A phenylalanine in a loop near the N-terminus marked the binding site on this target, a thioredoxin-like protein from sordariomyceta. All structures and outcomes here were computed, with each verdict resting on a score for a predicted interface instead of an experiment.

Target: MFRFHKPLDVITLFHKASSPTSVRLAAVLQQRSAAATEASTEDKPGRPEFKLEITENPPTPEQLQTILEYAGSKRISTIVRGATNQAEALRKFKESPDNFIRPVVVDWNNGQARAGENESEILKMLDSVRN

Starting binder, a helical miniprotein of 86 residues: SSRAERVYRAWARLVREEGLKVTPNVRKFFYMVIEAYERYKGLSEEELRRRLEEAIHKAALYVGLNSYPAVDYGNIFYDLVMSLDN

This is the structural model for those sequences.
């Protein structure tokens, strides 16, 4: 019976190259991705290997809906400027994609999303995943 | 199309029987994957499988599905359309 391959987990950084915070976060995430790959190659315990995607494109509207669900209602205003609930956030994003506040880090497979202002919170998010 | 919608209804029933959810994002995923199937179904089975795998992974990321359920959704899709067309 034919079965499609399960790809690696994906973590996306919605990056803002003009932001020093986002640049530093990209470097940290690239280092963590390389470390996870090295650990997997050496068959060592640690965070499972993942694919890191870094993009300056805004999310699709469908992706944004998922991001907001993952971040939770308390974090919506950290993801979309001026929004206090999911419906308002989707509307403001449709008016202007610039209302999406980068950087944002998303772990699609483990259901987590965080605004990237706090590097330690992002690292805790990544480190919460074990094989 | 009318055919795509009939296939969607059959697919959605199978998805629910497997304990997986059918949401608007999942519906969008289906239509992206069947579009790829219709485009590539005239190729060899090996090439069709390769093209569909790419389409399934791309569609999953586009709609924000995690990769594991997307593979389950994709396998159900493939088994269904191959049964219908062969």
């Amino acid at each position: 019976m034919f079965r499609f391959h399960k790809p690696l987990d994906v973590i996306t950084l919605f990056h803002k190259a003009s932001s020093p915070t986002s640049v530093r976060l990209a470097a940290v995430l690239q280092q963590r991705s390389a470390a996870a790959t090295e650990a997997s190659t050496e068959d060592k315990p640690g965070r499972p290997e993942f694919k890191l995607e870094i993009t300056e494109n805004p999310p699709t509207p469908e992706q944004l809906q998922t991001i907001l669900e993952y971040a939770g209602s308390k974090r919506i205003s950290t993801i979309v400027r001026g929004a206090t609930n999911q419906a308002e956030a989707l509307r403001k994003f449709k008016e202007s994609p610039d209302n999406f506040i980068r950087p944002v880090v998303v772990d699609w497979n483990n259901g987590q999303a965080r605004a990237g202002e706090n590097e330690s919170e992002i690292l805790k998010m990544l480190d919460s995943v074990r094989n | 199309s009318s055919r795509a919608e009939r296939v969607y209804r059959a697919w959605a029933r199978l998805v629910r029987e497997e304990g997986l959810k059918v949401t608007p994002n999942v519906r969008k995923f289906f239509y992206m994957v069947i579009e790829a199937y219709e485009r590539y179904k005239g190729l060899s089975e090996e090439e069709l499988r390769r093209r569909l795998e790419e389409a399934i992974h791309k569609a999953a990321l586009y709609v924000g599905l995690n990769s594991y359920p997307a593979v389950d959704y994709g396998n159900i899709f493939y088994d269904l359309v191959m049964s219908l067309d062969n």

The first variant, E53A/L61K/Y62D, altered the binder's third helix. Glu53 had lain against target Phe4 and hydrogen-bonded to the target His5 backbone. Leu61 had touched target Val10, and the backbones of Leu61 and Tyr62 had bonded to target Gln63 and Thr60, respectively. The variant was far inferior to the start by the score, with no reliable docking. Lost hydrogen bonding or new charges at formerly hydrophobic positions may have been responsible.

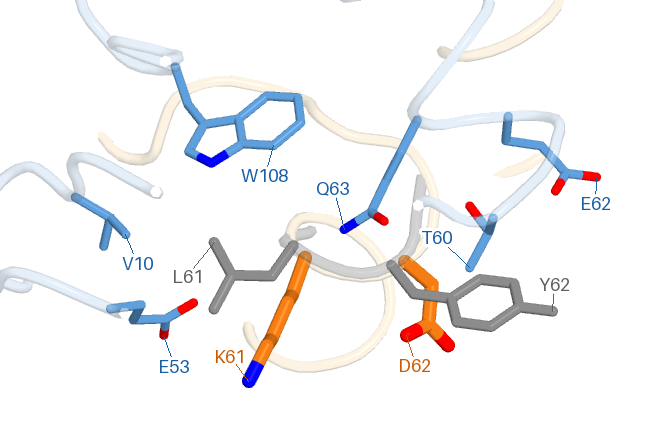
L61K and Y62D near target Val10, Thr60 and Gln63, with old side chains gray, new ones orange and target residues blue. Throughout, dashed lines are the polar contacts of just the one model drawn; a bond that most other predictions lack is treated as absent in the text.

L52K replaced a leucine that rested on target Phe4. The result was expected to be a much weaker binder, and its placement was uncertain. A charged lysine probably suited the hydrophobic surroundings of that ring poorly.

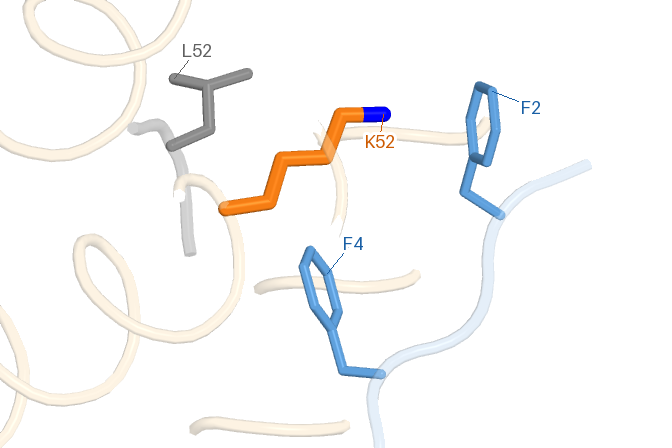
L52K beside target Phe2 and Phe4.

In R49I/V63A, the old arginine had touched target Phe2 and the valine target Glu62. This variant was superior by the score and became the current lead. Ile49 packed against target Phe4, Ala63 only grazed target Glu62, and binder Tyr68 gained a hydrogen bond to target Asp9. More hydrophobic cover for the ring, more room beside the glutamate, or both may have helped.

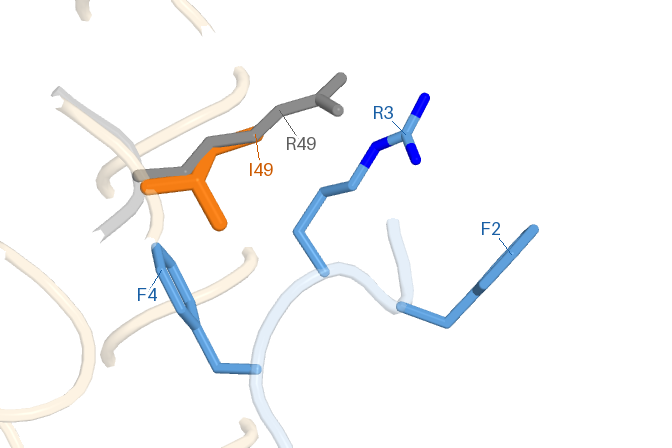
R49I with target Phe2, Arg3 and Phe4.

N75Y, in the fourth helix, replaced an asparagine that touched target Phe2 and hydrogen-bonded to the backbone of target Arg3 and Phe4. It scored as far inferior to the current lead and found no dependable pose. Tyrosine was probably too bulky so close to the target's main chain.

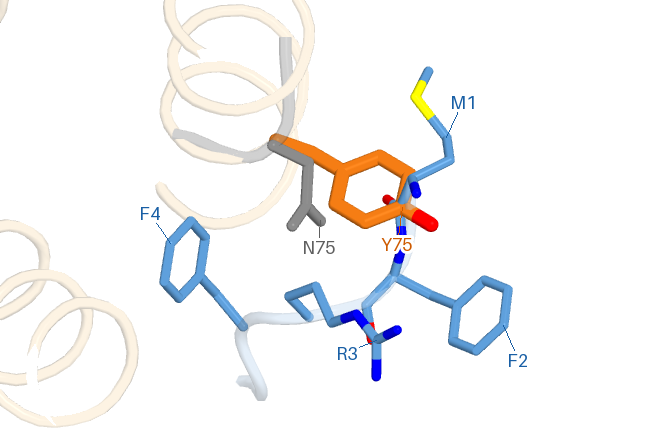
N75Y overlaid on the earlier pose, near target Met1 to Phe4.

E46A/H57Q/P69D involved just one steady contact residue, His57, which had bonded to the target His5 backbone and touched target Pro7. Expected to be a stronger binder, the variant took over as the current lead. Gln57 kept only the proline contact, while binder Val71 also reached that proline and Ser67 bonded to the target Leu8 backbone. Ala46 and Asp69 made no lasting contact. Removing a proline may have steadied the fourth helix, but no replacement was tested alone.

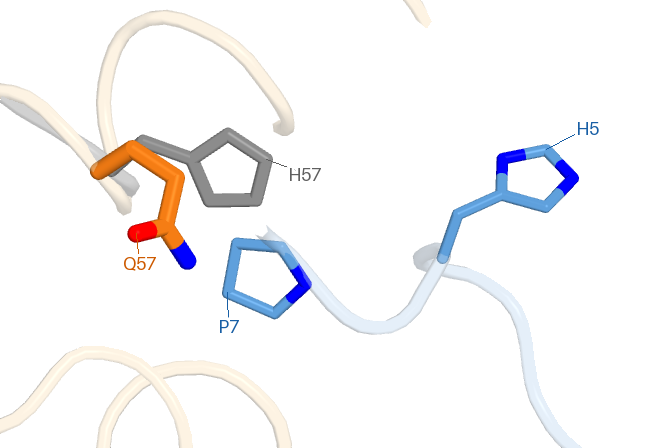
H57Q beside target His5 and Pro7.

E53V/Y62H/G64T changed the glutamate bonded to target His5, along with Tyr62 and Gly64, whose backbones bonded to target Thr60 and Thr66, respectively. By the score it was far inferior, and no trustworthy complex emerged. Valine could not reproduce the glutamate's hydrogen bonds, and threonine may have strained a loop that relied on glycine's flexibility.

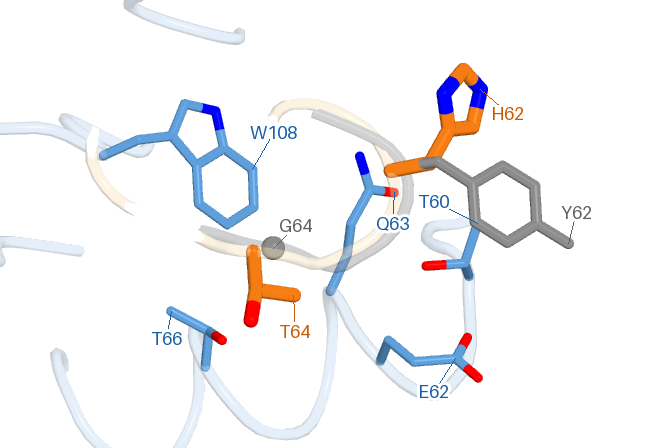
G64T and Y62H overlaid on the earlier pose, near target Thr60, Gln63 and Thr66.

Y68L removed a tyrosine that lay on target Lys6 and hydrogen-bonded to target Asp9. It scored about level with the current lead and was not kept. Leucine touched target Lys6 and Pro7, suggesting that nonpolar packing could make up for the missing bond.

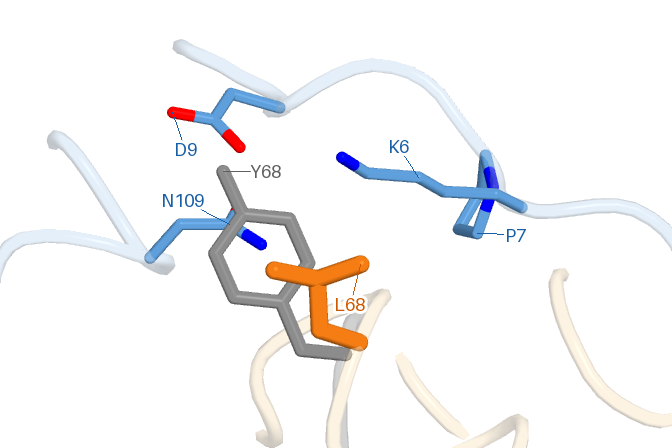
Y68L among target Lys6, Pro7 and Asp9.

In N25S/G74A, the old asparagine had hydrogen-bonded to target Thr66 and the target Glu62 backbone, while the glycine had only skimmed target Phe4. A much weaker binder was expected. Ser25 scarcely reached the glutamate, Ala74 pressed on the ring, and binder Glu53 lost its bonds to target His5. Serine may have been too short, or the added methyl may have displaced the target's loop.

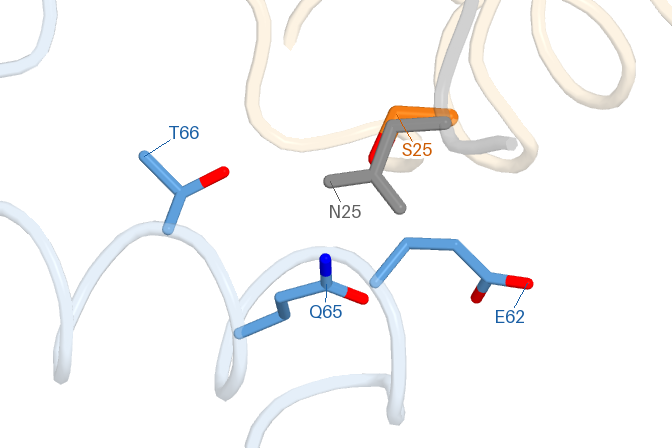
N25S near target Glu62, Gln65 and Thr66.

Y62L/G64Y returned to the residues whose backbones bonded to target Thr60 and Thr66. It was far inferior by the score, without a credible docked structure. A large ring in place of glycine could have distorted the binder's loop, although the loss of Tyr62's packing on target Thr60 could equally have mattered.

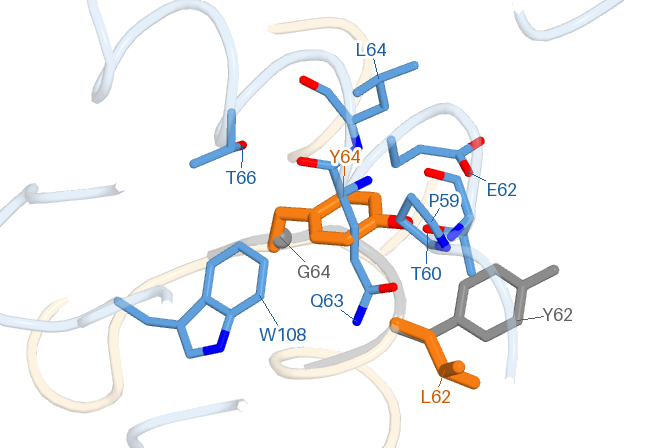
G64Y and Y62L overlaid on the earlier pose, near target Thr60, Gln63 and Thr66.

N66L replaced a loop asparagine that sat against target Asn109. This variant was expected to bind much more weakly. Leucine merely brushed target Tyr70, Trp108 and Asn109, and neighboring binder Ser67 lost its bond to target Leu8. A small polar side chain probably shaped the entry into the fourth helix better.

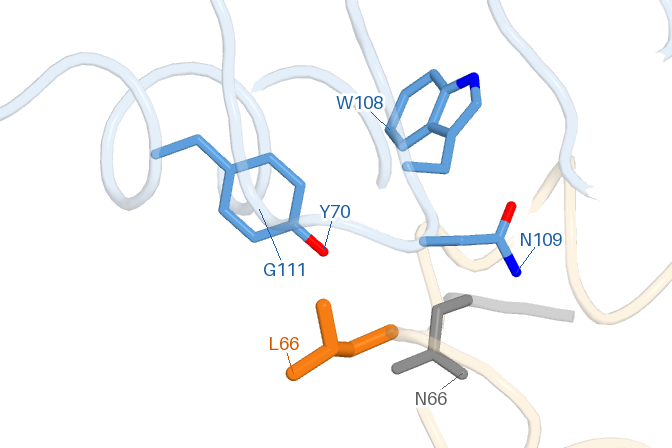
N66L near target Tyr70, Trp108 and Asn109.

K28L/E53Y/L61V altered binder residues that touched target Glu62, His5 and Trp108, respectively. The score ranked it inferior to the current lead. Leu28 still met the glutamate, and Tyr53 kept the backbone bond to target His5 but lost the other bond to that residue. Val61 touched target Val10 instead of the tryptophan, and binder Asn25 lost its hydrogen bonds. Thinner polar contact plausibly contributed.

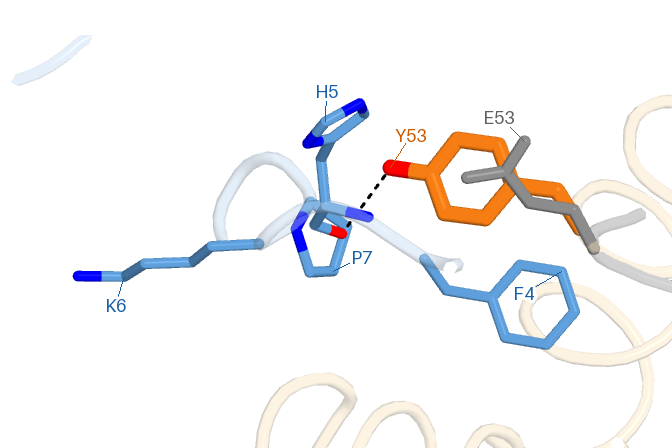
E53Y alongside target Phe4, His5, Lys6 and Pro7.

In I56T/A63V/Y78H, the old isoleucine and tyrosine had both packed on target Phe4, and the alanine had lightly touched target Glu62. The expectation was a weaker binder. Thr56 stayed on the ring, His78 had no steady partner, and Val63 again pressed against the glutamate. Less hydrophobic cover for the ring was one possible cause, and reversing the earlier V63A was another.

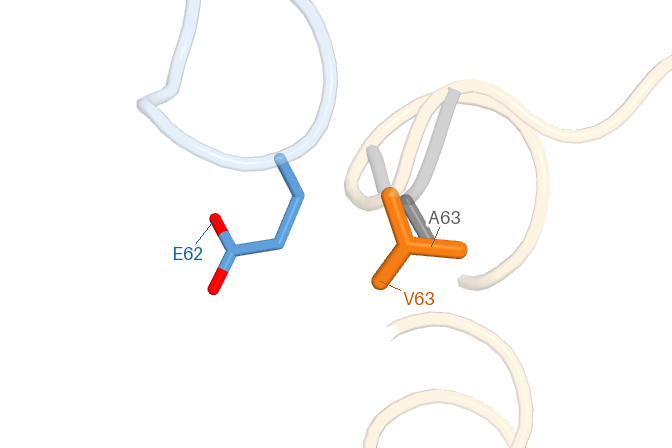
A63V beside target Glu62.

N75A shortened an asparagine that by then only grazed target Arg3 and Phe4. Superior by the score, this variant became the current lead. Alanine made little contact itself, but binder Tyr78 now packed on target Phe2 and Asp79 bonded to that residue's backbone. Together with N75Y, this suggested that a small side chain left room for the target's N-terminus to settle.

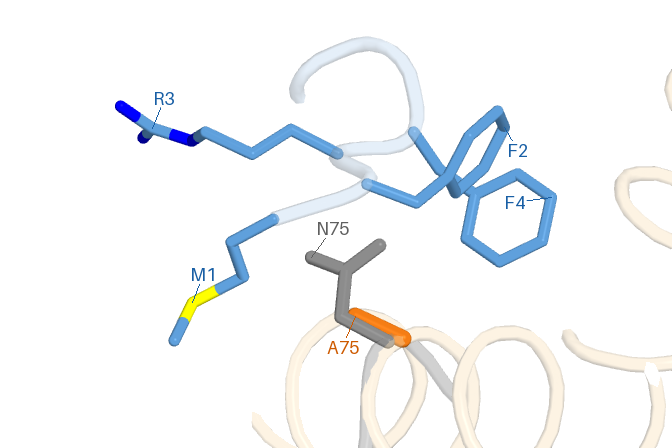
N75A near target Met1 to Phe4.

E53L replaced only the glutamate that packed on target Phe4 and hydrogen-bonded to target His5. It was expected to be a much weaker binder. Leucine touched target Phe2 and Phe4 but made no hydrogen bonds, and binder Leu52 lost contact with target Phe4. The polar link to the histidine apparently mattered more than added hydrophobicity, consistent with the earlier variants at this position.

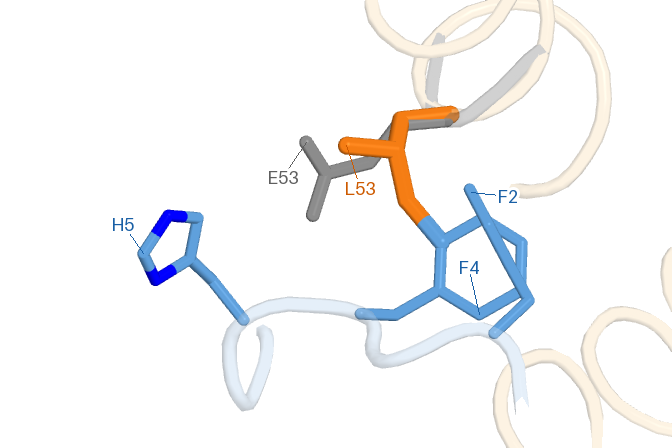
E53L with target Phe2, Phe4 and His5.

E53L/Y62F/A63Q combined that replacement with changes to the tyrosine on target Thr60 and the alanine near target Glu62 and Gln63. It came out far inferior by the score, and its binding mode was unresolved. Because E53L alone had been so costly, little could be inferred about the other two.

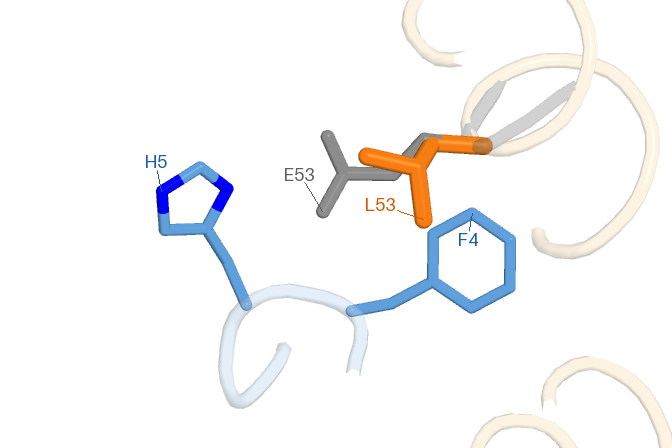
E53L overlaid on the earlier pose, beside target Phe4 and His5.

K28Q/Q57L replaced a lysine resting on target Glu62 and a glutamine resting on target Pro7. The variant was expected to bind far more weakly. Both new side chains kept those partners, so the contacts did not explain the drop, though losing a positive charge near the glutamate may have played a part.

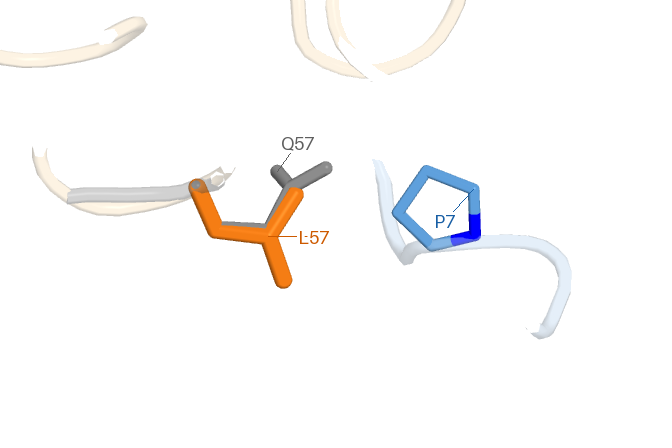
Q57L beside target Pro7.

The best design overall carried E46A/R49I/H57Q/V63A/P69D/N75A. It was far superior to the start by the score, and its interface was predicted with confidence.

Final binder: SSRAERVYRAWARLVREEGLKVTPNVRKFFYMVIEAYERYKGLSEAELIRRLEEAIQKAALYAGLNSYDAVDYGAIFYDLVMSLDN

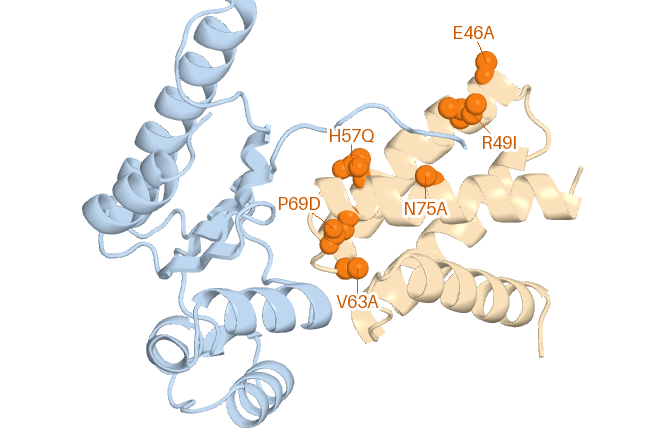
The final complex, with the target pale blue, the binder pale orange and side chains that differ from the start as orange spheres.

The predictions favored a hydrophobic pocket for target Phe4, built from binder Leu52, Ile56 and Val71, with Ile49 and Tyr78 covering target Phe2. They also favored binder Glu53 for hydrogen bonding to target His5, a small residue at binder position 75, and Asn66 beside target Trp108 and Asn109. Binder position 68 accepted either tyrosine or leucine.

Along the target stretch from Thr60 to Thr66, the preferred designs had binder Asn25, Lys28, Leu61, Tyr62, Ala63 and Gly64, although these were only tested in combinations. The clearest things to avoid, by these predictions, were lysine at binder position 52, leucine at 53 or 66, and a bulky ring at 75.